The target is glutaminase (glsA) from Synechocystis sp.

Target sequence: MGIGVNSDPKVVHHQSIPKPNAMAIANYRAITTKQWQTWVEAARLQALNGKLPQYIPQLSLVDPGNFALDIGDQNGIIYEAGDTDLTFSLMSVVKPFLWLYILHHRGWQWAEQKVGDRPSHLPFNSVEQLEQDGGYPRNTMVNSGAICLAGHIPGATIEQRCENFLTWLNHTAQCQLWLDQELLASVHSLPNPRNLAIAHLLAAKGYVEDATLALETYNQLCCLSGCLKDLFKLGLMLQCPQPPLQPDTTARVKATMAKAGLYEMSEAFFRRTGFICKSGVSGLILACLPAPSPTIFACYSPPLNEEGNPVAPLALLEFLAEFTSRN

Starting nanobody, numbered sequentially along the chain: EVQLVESGGGLVQPGGSLRLSCAASGFTFSSYGMSWYRQAPGKGRELVAQIYSGGSTSYADSVKGRFTISRDNAKNTLYLQMNSLRPEDTAVYYCATTTRTGSEWTQYWGQGTLVTVSS

Co-folded model of the target and the binder:
Amino acid sequence: MGIGVNSDPKVVHHQSIPKPNAMAIANYRAITTKQWQTWVEAARLQALNGKLPQYIPQLSLVDPGNFALDIGDQNGIIYEAGDTDLTFSLMSVVKPFLWLYILHHRGWQWAEQKVGDRPSHLPFNSVEQLEQDGGYPRNTMVNSGAICLAGHIPGATIEQRCENFLTWLNHTAQCQLWLDQELLASVHSLPNPRNLAIAHLLAAKGYVEDATLALETYNQLCCLSGCLKDLFKLGLMLQCPQPPLQPDTTARVKATMAKAGLYEMSEAFFRRTGFICKSGVSGLILACLPAPSPTIFACYSPPLNEEGNPVAPLALLEFLAEFTSRN
Amino acid sequence: EVQLVESGGGLVQPGGSLRLSCAASGFTFSSYGMSWYRQAPGKGRELVAQIYSGGSTSYADSVKGRFTISRDNAKNTLYLQMNSLRPEDTAVYYCATTTRTGSEWTQYWGQGTLVTVSS
Repeated sequence: MGIGVNSDPKVVHHQSIPKPNAMAIANYRAITTKQWQTWVEAARLQALNGKLPQYIPQLSLVDPGNFALDIGDQNGIIYEAGDTDLTFSLMSVVKPFLWLYILHHRGWQWAEQKVGDRPSHLPFNSVEQLEQDGGYPRNTMVNSGAICLAGHIPGATIEQRCENFLTWLNHTAQCQLWLDQELLASVHSLPNPRNLAIAHLLAAKGYVEDATLALETYNQLCCLSGCLKDLFKLGLMLQCPQPPLQPDTTARVKATMAKAGLYEMSEAFFRRTGFICKSGVSGLILACLPAPSPTIFACYSPPLNEEGNPVAPLALLEFLAEFTSRN
Repeated sequence: EVQLVESGGGLVQPGGSLRLSCAASGFTFSSYGMSWYRQAPGKGRELVAQIYSGGSTSYADSVKGRFTISRDNAKNTLYLQMNSLRPEDTAVYYCATTTRTGSEWTQYWGQGTLVTVSS
């Protein structure tokens, strides 16, 4: 939020713009263990009404009752619940970090010629949206943007490209992510004609050199897997970047997440709560929460709502948002 | 008004089988997940099994491989097939659901059915 006189036309001060909880100074450490337990139980009960994704066989076979939660900051964990040793794929949660990778290595001036930063009004995998925009992807959180960026990771082969990204991400975030070969085989077992059409359109319009290379690199990045500890560390990297990673770079990634990280609900949710989120269809939400200390919410719960967002993590974020608004 | 009525409890010898039913009314049954809980004498209520609205299931470790949760949406009925019963399965069994009215979520319970595994 800005301070004082505002002359920037995109600033939010005097409109009813994104000052969702102007008075909210959340003290998540003041929430009692009993209150956390009550919210987690309620959220998990709501998840009974969610569904596993059916279009990726390995994801449809997980235990829908799996659950893991960390909320904390750079000073440590505030609250932890569930089985933190569970492993999961990042799926779409990888997209902010692909954007971070490209911004870090290529810079904004180069990156904006390949991908936009506007929300999409059509589904995240829409070929029609990409056609209407002349092959220029709306943003990096939709498939067209992510496939485009994956096509620009350096490497002679798909495997080298994935390894270059994975090695960088693990080193930079201090994670132990890996490529889940069994999940990748499951992804390959189903045709994805929308993503194939997207990749070909990007190549035809000159946004990537090789459609197959871009698409398959993207597929491998989505199959990067880890545990809750890794997800939390990815959040710390966005909130507390360390050199050589620049704060402006992570700020750009977070700005895109606020616009597009939760599919159709992204902008409304951010305006109401101030929470900057990215969801993944394996059951993940990674969120940056406003607080005096930069706070990370990392949650795994497989059942999804109709938009493809995980039910229990969203319910927990709603409880937290209500907690902050009572100020 | 949401109502859940369990039936099928009784006395059974160790190693035996029993099938519990839960008749549900007052809500759109197929839209909501359902759970079985149990409460042994002197103990807290514990989760036994869940069936999600999409048909996926999960089980407590203590019953995996022995119990099967299922539902018949046409009959608005939840089931628990219990095989290889043990004395420690003795409890009152409850079905439960959590439904949404407006913006509020409410958990509903049946009155329970007693299962005794003895001798």

All structures and outcomes here are computational predictions, not measurements.

If the starting design acquires Ser35Thr, which way does binding move?

Result: Probably nowhere; the prediction stays flat. Serine and threonine both just graze the target's Leu48. Elsewhere, the binder's Tyr52 loses a hydrogen bond to the backbone of target Gly65, and its Thr98 leaves target Leu45, at no apparent cost. The starting design stays.

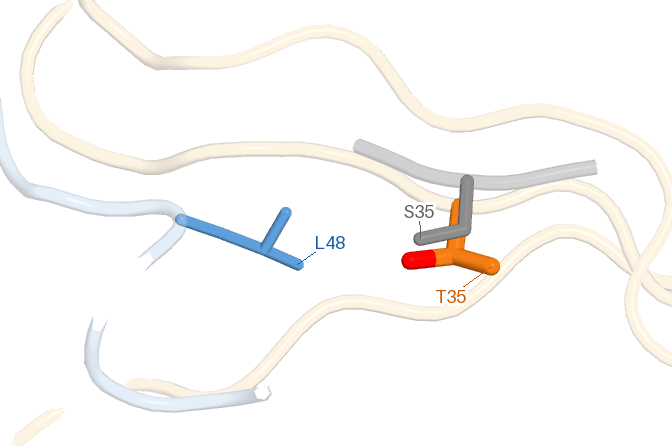
Ser35Thr beside target Leu48, with the old side chain in gray, the new one in orange and the target in blue. Only one of the repeated predictions is pictured each time, with dashes for its possible hydrogen bonds; the text follows the consensus of the predictions, so the two can differ.

How is binding affected by Ser56Ile?

Result: Positively, by a large predicted margin. Both versions of this CDR2 residue rest against target Pro64, whose nonpolar ring may suit isoleucine. The pose also shifts, bringing the binder's framework to target Glu41: Tyr37 lies against it and Arg45 forms a salt bridge with it. These contacts may matter more than the isoleucine itself. They come despite binder Ser53 losing a hydrogen bond to target Asn49, and binder Asp61 approaching the like-charged target Asp83. This becomes the best design so far.

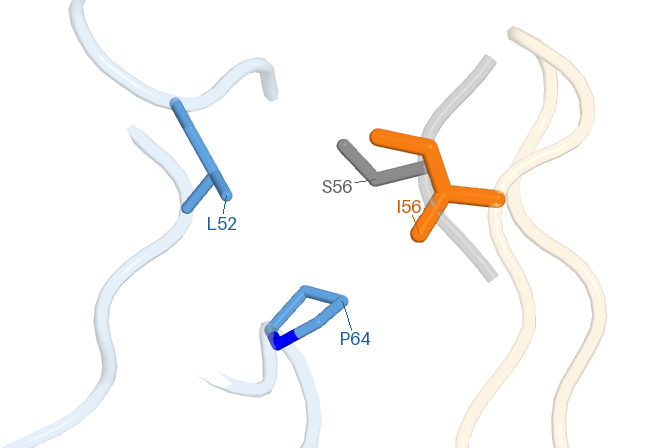
Ser56Ile with target Leu52 and Pro64.

What is the expected effect of Tyr32His/Tyr52Met?

Result: The pair is expected to diminish binding sharply. In CDR2, Tyr52 nestles among target Ala47, Leu48, Pro64 and Pro303 and hydrogen bonds to the backbone of Pro64 and Gly65. Methionine reaches both prolines and target Gly50 but makes neither bond. The Glu41 contacts also go, as does the backbone hydrogen bond between binder Ser53 and target Leu48. In CDR1, position 32 only brushes target Asn49 either way. The blame cannot be divided here, and both edits are dropped.

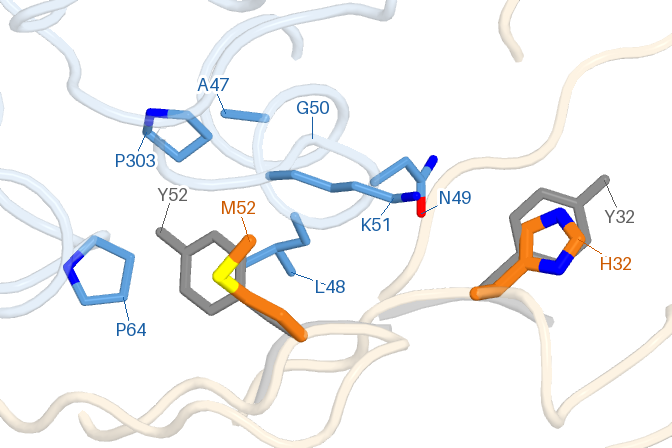
Tyr52Met and Tyr32His near target Ala47 through Lys51, Pro64 and Pro303.

How would Gly33Val/Gln50Ile/Thr97Trp change engagement with the target?

Result: It greatly weakens predicted engagement. Beforehand, the binder's Gly33 backbone hydrogen bonds to target Asn49, its Gln50 leans on target Leu48, and its Thr97 skims target Leu45. Afterward, the nanobody cannot be placed reliably. Added bulk may spoil a close fit, but there are no trustworthy contacts to show where. None of these edits is kept.

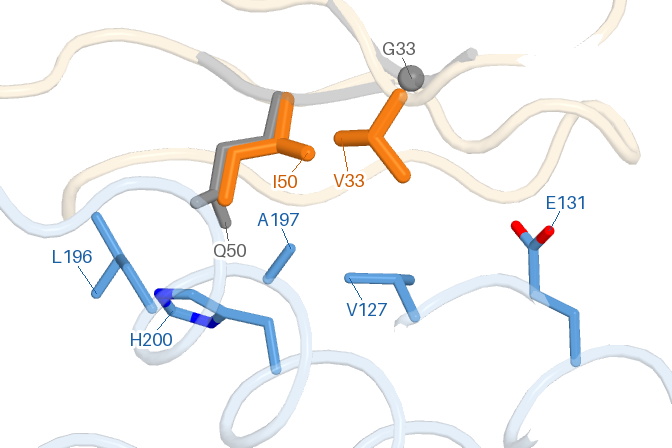
Gln50Ile and Gly33Val, with the old binder laid onto the new pose near target Val127, Glu131, Leu196 and His200.

Does Ser35Thr/Ile56Ser/Thr98Ser improve binding, or is it a liability?

Result: It slightly improves predicted binding. In CDR3, Ser98 sits against target Leu45 and Gln46 just as threonine does, while binder position 35 stays at the fringe of target Leu45 and Leu48. Restoring Ser56 loosens the contact with target Pro64, so the contacts don't explain the gain. The Glu41 contacts persist, apparently without needing isoleucine in this combination. The best design so far is now the starting sequence plus Ser35Thr/Thr98Ser.

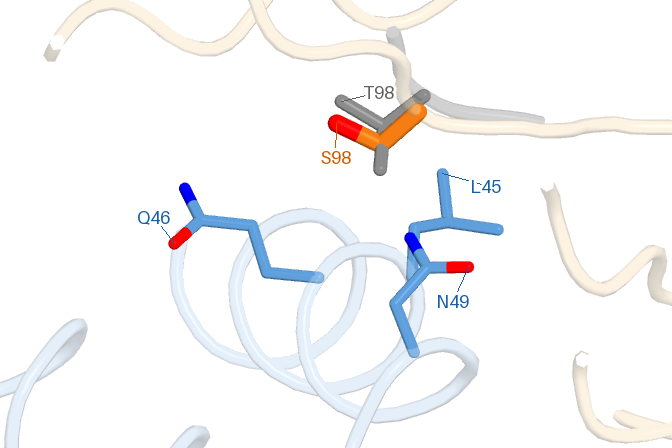
Thr98Ser with target Leu45, Gln46 and Asn49.

Suppose the best design so far acquires Tyr32His/Tyr52Val/Thr57Lys/Thr97Tyr: where does binding go?

Result: Far downward, in the prediction, and no dependable binding position emerges. Of the replaced binder residues, only Tyr52 is closely engaged; Tyr32 lightly meets target Asn49, Thr57 target Asp63 and Pro64, and Thr97 target Leu45. Valine may be too short to span target Leu48 and the prolines as tyrosine does, though any of the edits could contribute. The variant is discarded.

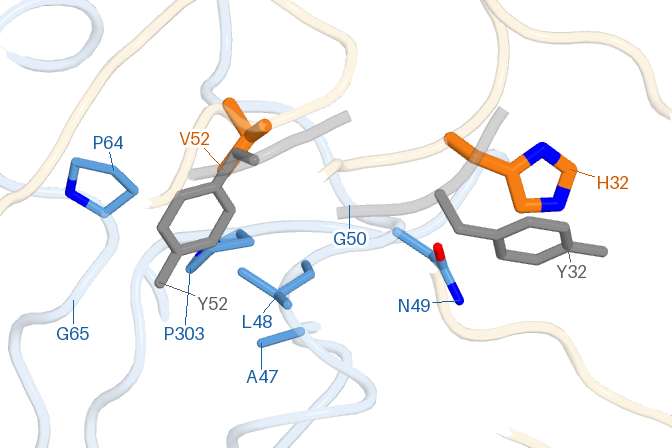
Tyr52Val and Tyr32His near target Ala47 through Gly50, Pro64, Gly65 and Pro303.

How does binding respond to Thr35Leu/Ser53Thr/Ser56Trp/Thr97Ile?

Result: Negatively, the model predicts. Several binder residues gain contact: Leu35 with target Leu48, Thr53 with target Lys51 and the Gly50 backbone, and Trp56 with target Asp63 and Pro64. Ile97 has no lasting partner. But the pose shifts, the two chains meet near their N-termini, and both the Glu41 contacts and binder Tyr52's hydrogen bond to Pro64 disappear. The larger side chains seem to buy local contact at the expense of overall fit, and are not kept.

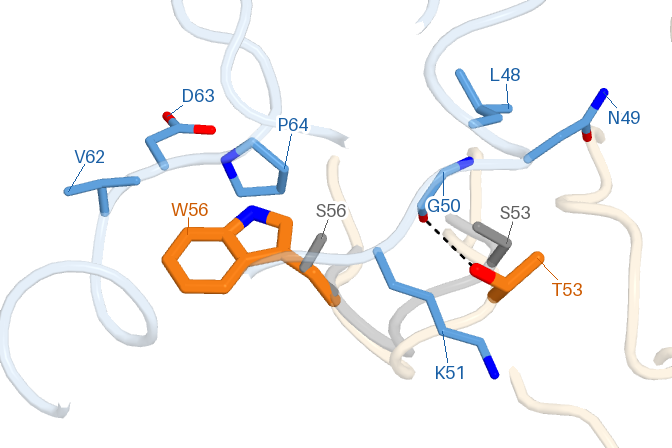
Ser53Thr and Ser56Trp, with the old binder laid onto the new pose near target Leu48 through Lys51 and Val62 through Pro64.

What should we expect from Thr35Ala/Gln50Glu/Asp61Arg?

Result: Essentially no effect on predicted binding. Binder Ala35 remains at the edge of target Leu45 and Leu48, and Glu50 lies against Leu48 like the similarly shaped glutamine. In the framework, Arg61 replaces an unengaged aspartate and forms a salt bridge with target Asp83. That sensible charge pairing brings no net gain here, so the best design so far stands.

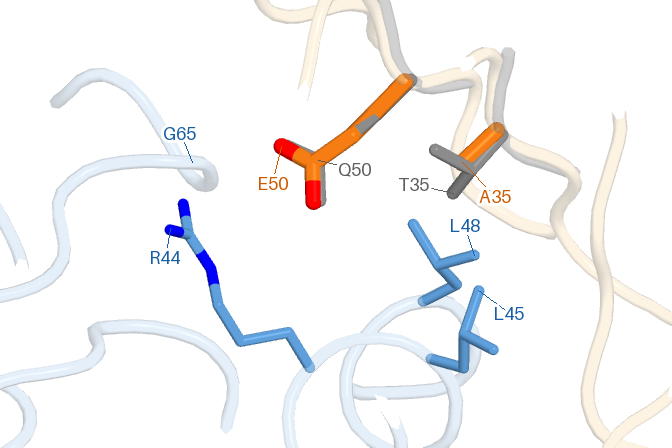
Gln50Glu and Thr35Ala with target Arg44, Leu45, Leu48 and Gly65.

What would Thr35Ala/Gly54Glu/Asp61Lys do to the binder's engagement?

Result: It leaves modelled engagement about unchanged. Binder Ala35 keeps the same faint contact with target Leu45 and Leu48. Positions 54 and 61 of the binder have no consistent partner before or after, which may be why their new charges matter little. The variant is set aside.

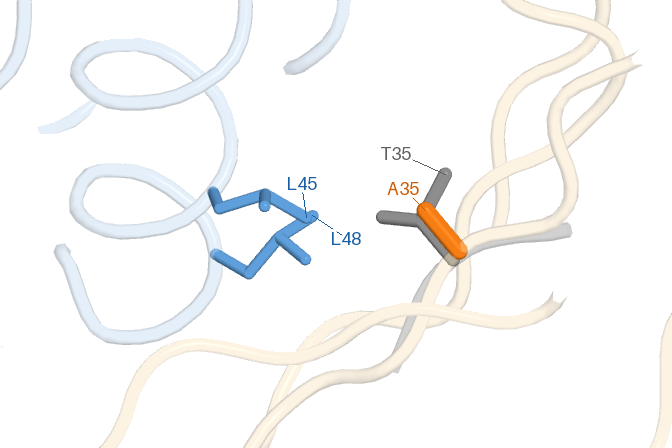
Thr35Ala beside target Leu45 and Leu48.

Is Thr35Ala/Asp61Lys/Ser103Asp/Glu104Thr a help or a liability?

Result: A slight help to predicted binding. This time binder Lys61 does form a salt bridge with target Asp83, while Ala35 still only skirts the leucines. CDR3 positions 103 and 104 make no persistent target contact in either form. The bridge may contribute, but arginine's equivalent comes with no gain, so an indirect effect of the CDR3 edits is also possible. All four edits join the best design so far.

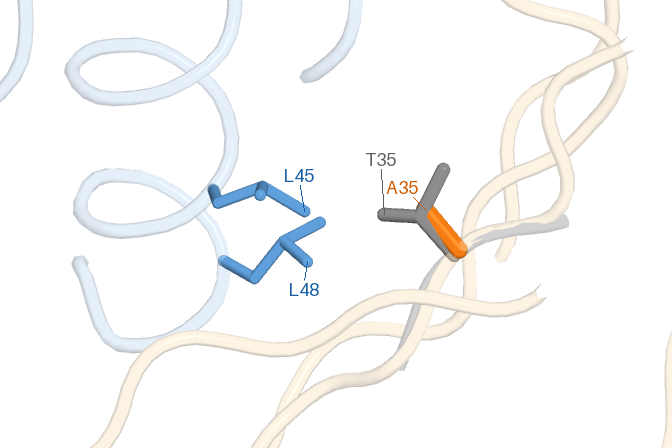
Thr35Ala with the target's Leu45 and Leu48.

If Thr57Val is added, in which direction does binding move?

Result: Most likely neither; the prediction is level. The edit trades a hydroxyl for a methyl in CDR2 while preserving shape. Both side chains only graze target Pro64, so polarity seems unimportant here. Thr57 stays.

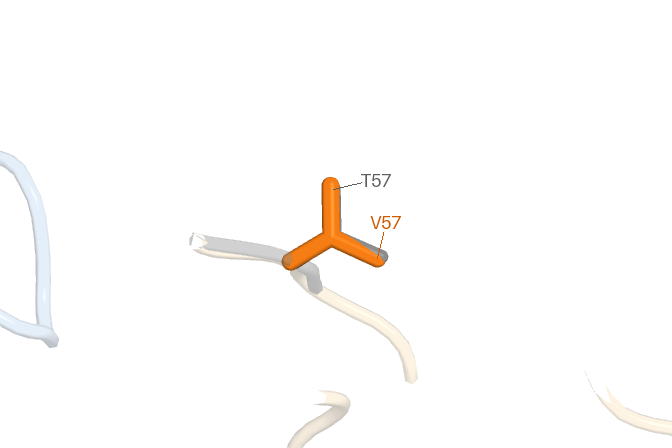
Thr57Val, with no target residue close enough to draw.

How is binding affected by Gln50Glu/Gly54Ser/Asp103Ser?

Result: It isn't, really, as computed. Binder Glu50 maintains the contact with target Leu48, and positions 54 and 103 remain unengaged, though binder Gln107 slips off target Leu45. Undoing Asp103 without evident cost suggests it is not essential to the earlier gain. These edits are not carried forward.

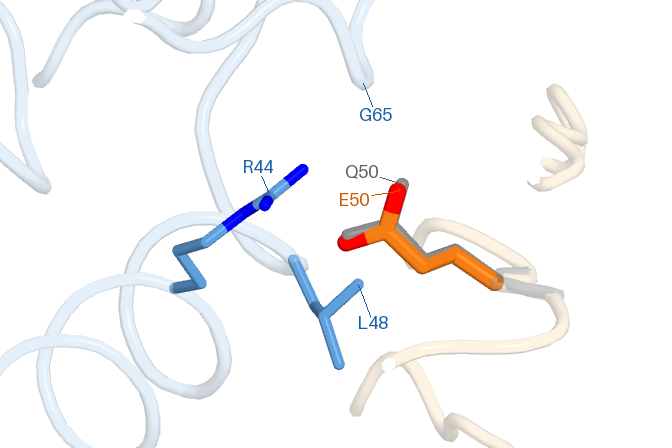
Gln50Glu with target Arg44, Leu48 and Gly65.

What effect is Tyr52Met/Trp105Asn expected to have?

Result: Little or none is expected. Binder Met52 retains target Leu48, Pro64 and Pro303, giving up Ala47 and tyrosine's hydrogen bonds. In CDR3, Trp105 covers target Gln46 and Asn49, whereas asparagine keeps only Gln46 and hydrogen bonds to it.

Other binder residues may compensate: Tyr32 takes over from Ser53 against target Asn49, Arg45 replaces Tyr37 in pressing against target Glu41, and Ser58 bonds to the target's Gly65 backbone. Methionine can therefore be tolerated, which casts suspicion on Tyr32His in the earlier pairing, although the backgrounds differ. The best design so far is unchanged.

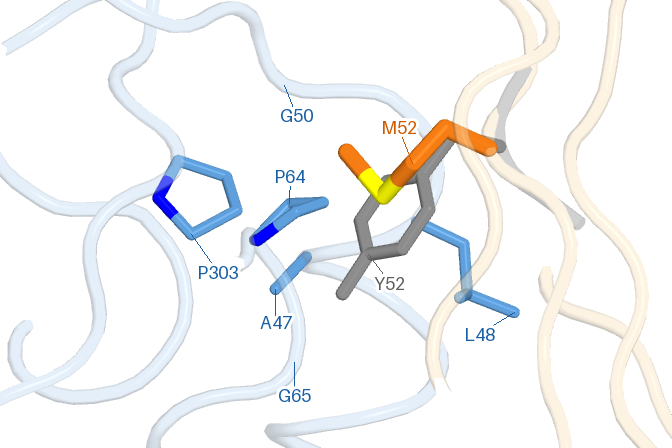
Tyr52Met among target Ala47, Leu48, Gly50, Pro64, Gly65 and Pro303.

Is the variant with Gln50Glu alone a weaker or stronger partner?

Result: Apparently neither, by the prediction. Both side chains rest on target Leu48, suggesting that shape counts for more than charge here. Binder Gln107 again loses target Leu45 without a clear penalty. Gln50 is retained.

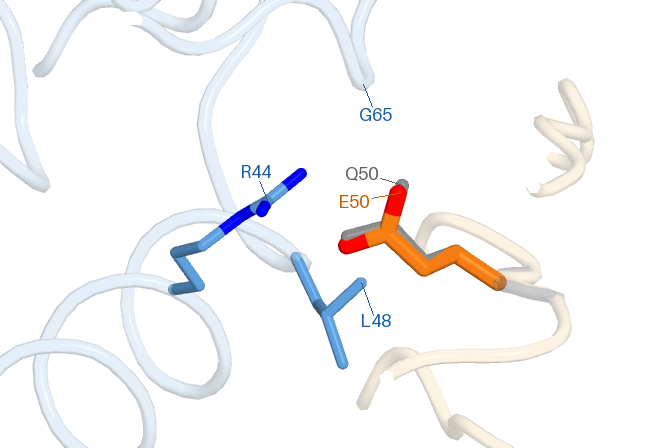
Gln50Glu beside the target's Arg44, Leu48 and Gly65.

The best design overall carries Ser35Ala/Asp61Lys/Thr98Ser/Ser103Asp/Glu104Thr. It has a confidently modelled interface and is predicted to bind far better than the start, even though Ser56Ile, the edit behind the largest step, is gone.

Final sequence: EVQLVESGGGLVQPGGSLRLSCAASGFTFSSYGMAWYRQAPGKGRELVAQIYSGGSTSYAKSVKGRFTISRDNAKNTLYLQMNSLRPEDTAVYYCATSTRTGDTWTQYWGQGTLVTVSS

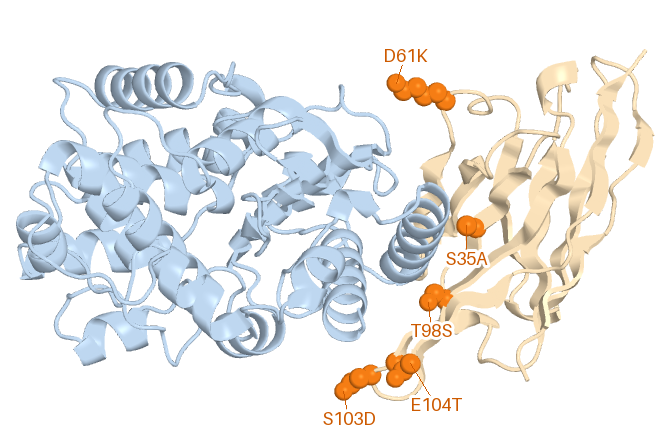
The final complex, with the target in pale blue, the binder in pale orange and side chains that differ from the start as orange spheres.

The predictions favor a binder that lies along the target's helix from Glu41 to Asn49 and reaches the neighboring loops. At one end, the binder's Tyr37, Trp109 and positively charged Arg45 meet target Glu41. Small Ala96 and Ser98, together with Gln107, cover target Leu45, while binder Trp105 spans target Gln46 and Asn49. Binder Gly33 and Ser53 supply backbone hydrogen bonds to target Asn49 and Leu48, respectively.

Binder position 50 accepts glutamine or glutamate against Leu48. Position 52 appears to need a long, largely nonpolar side chain joining that leucine to target Pro64 and Pro303: tyrosine, or in one setting methionine. Binder Ser58 hydrogen bonds to target Asp63, and a positive residue at 61 can pair with target Asp83, though its individual benefit is unproven.

The predictions also favor keeping binder position 35 small and preserving the Glu41 contacts. They disfavor combinations that include Tyr32His or Tyr52Val, or that enlarge binder Thr97 alongside other interface changes, with the caveat that none of those edits is tested alone.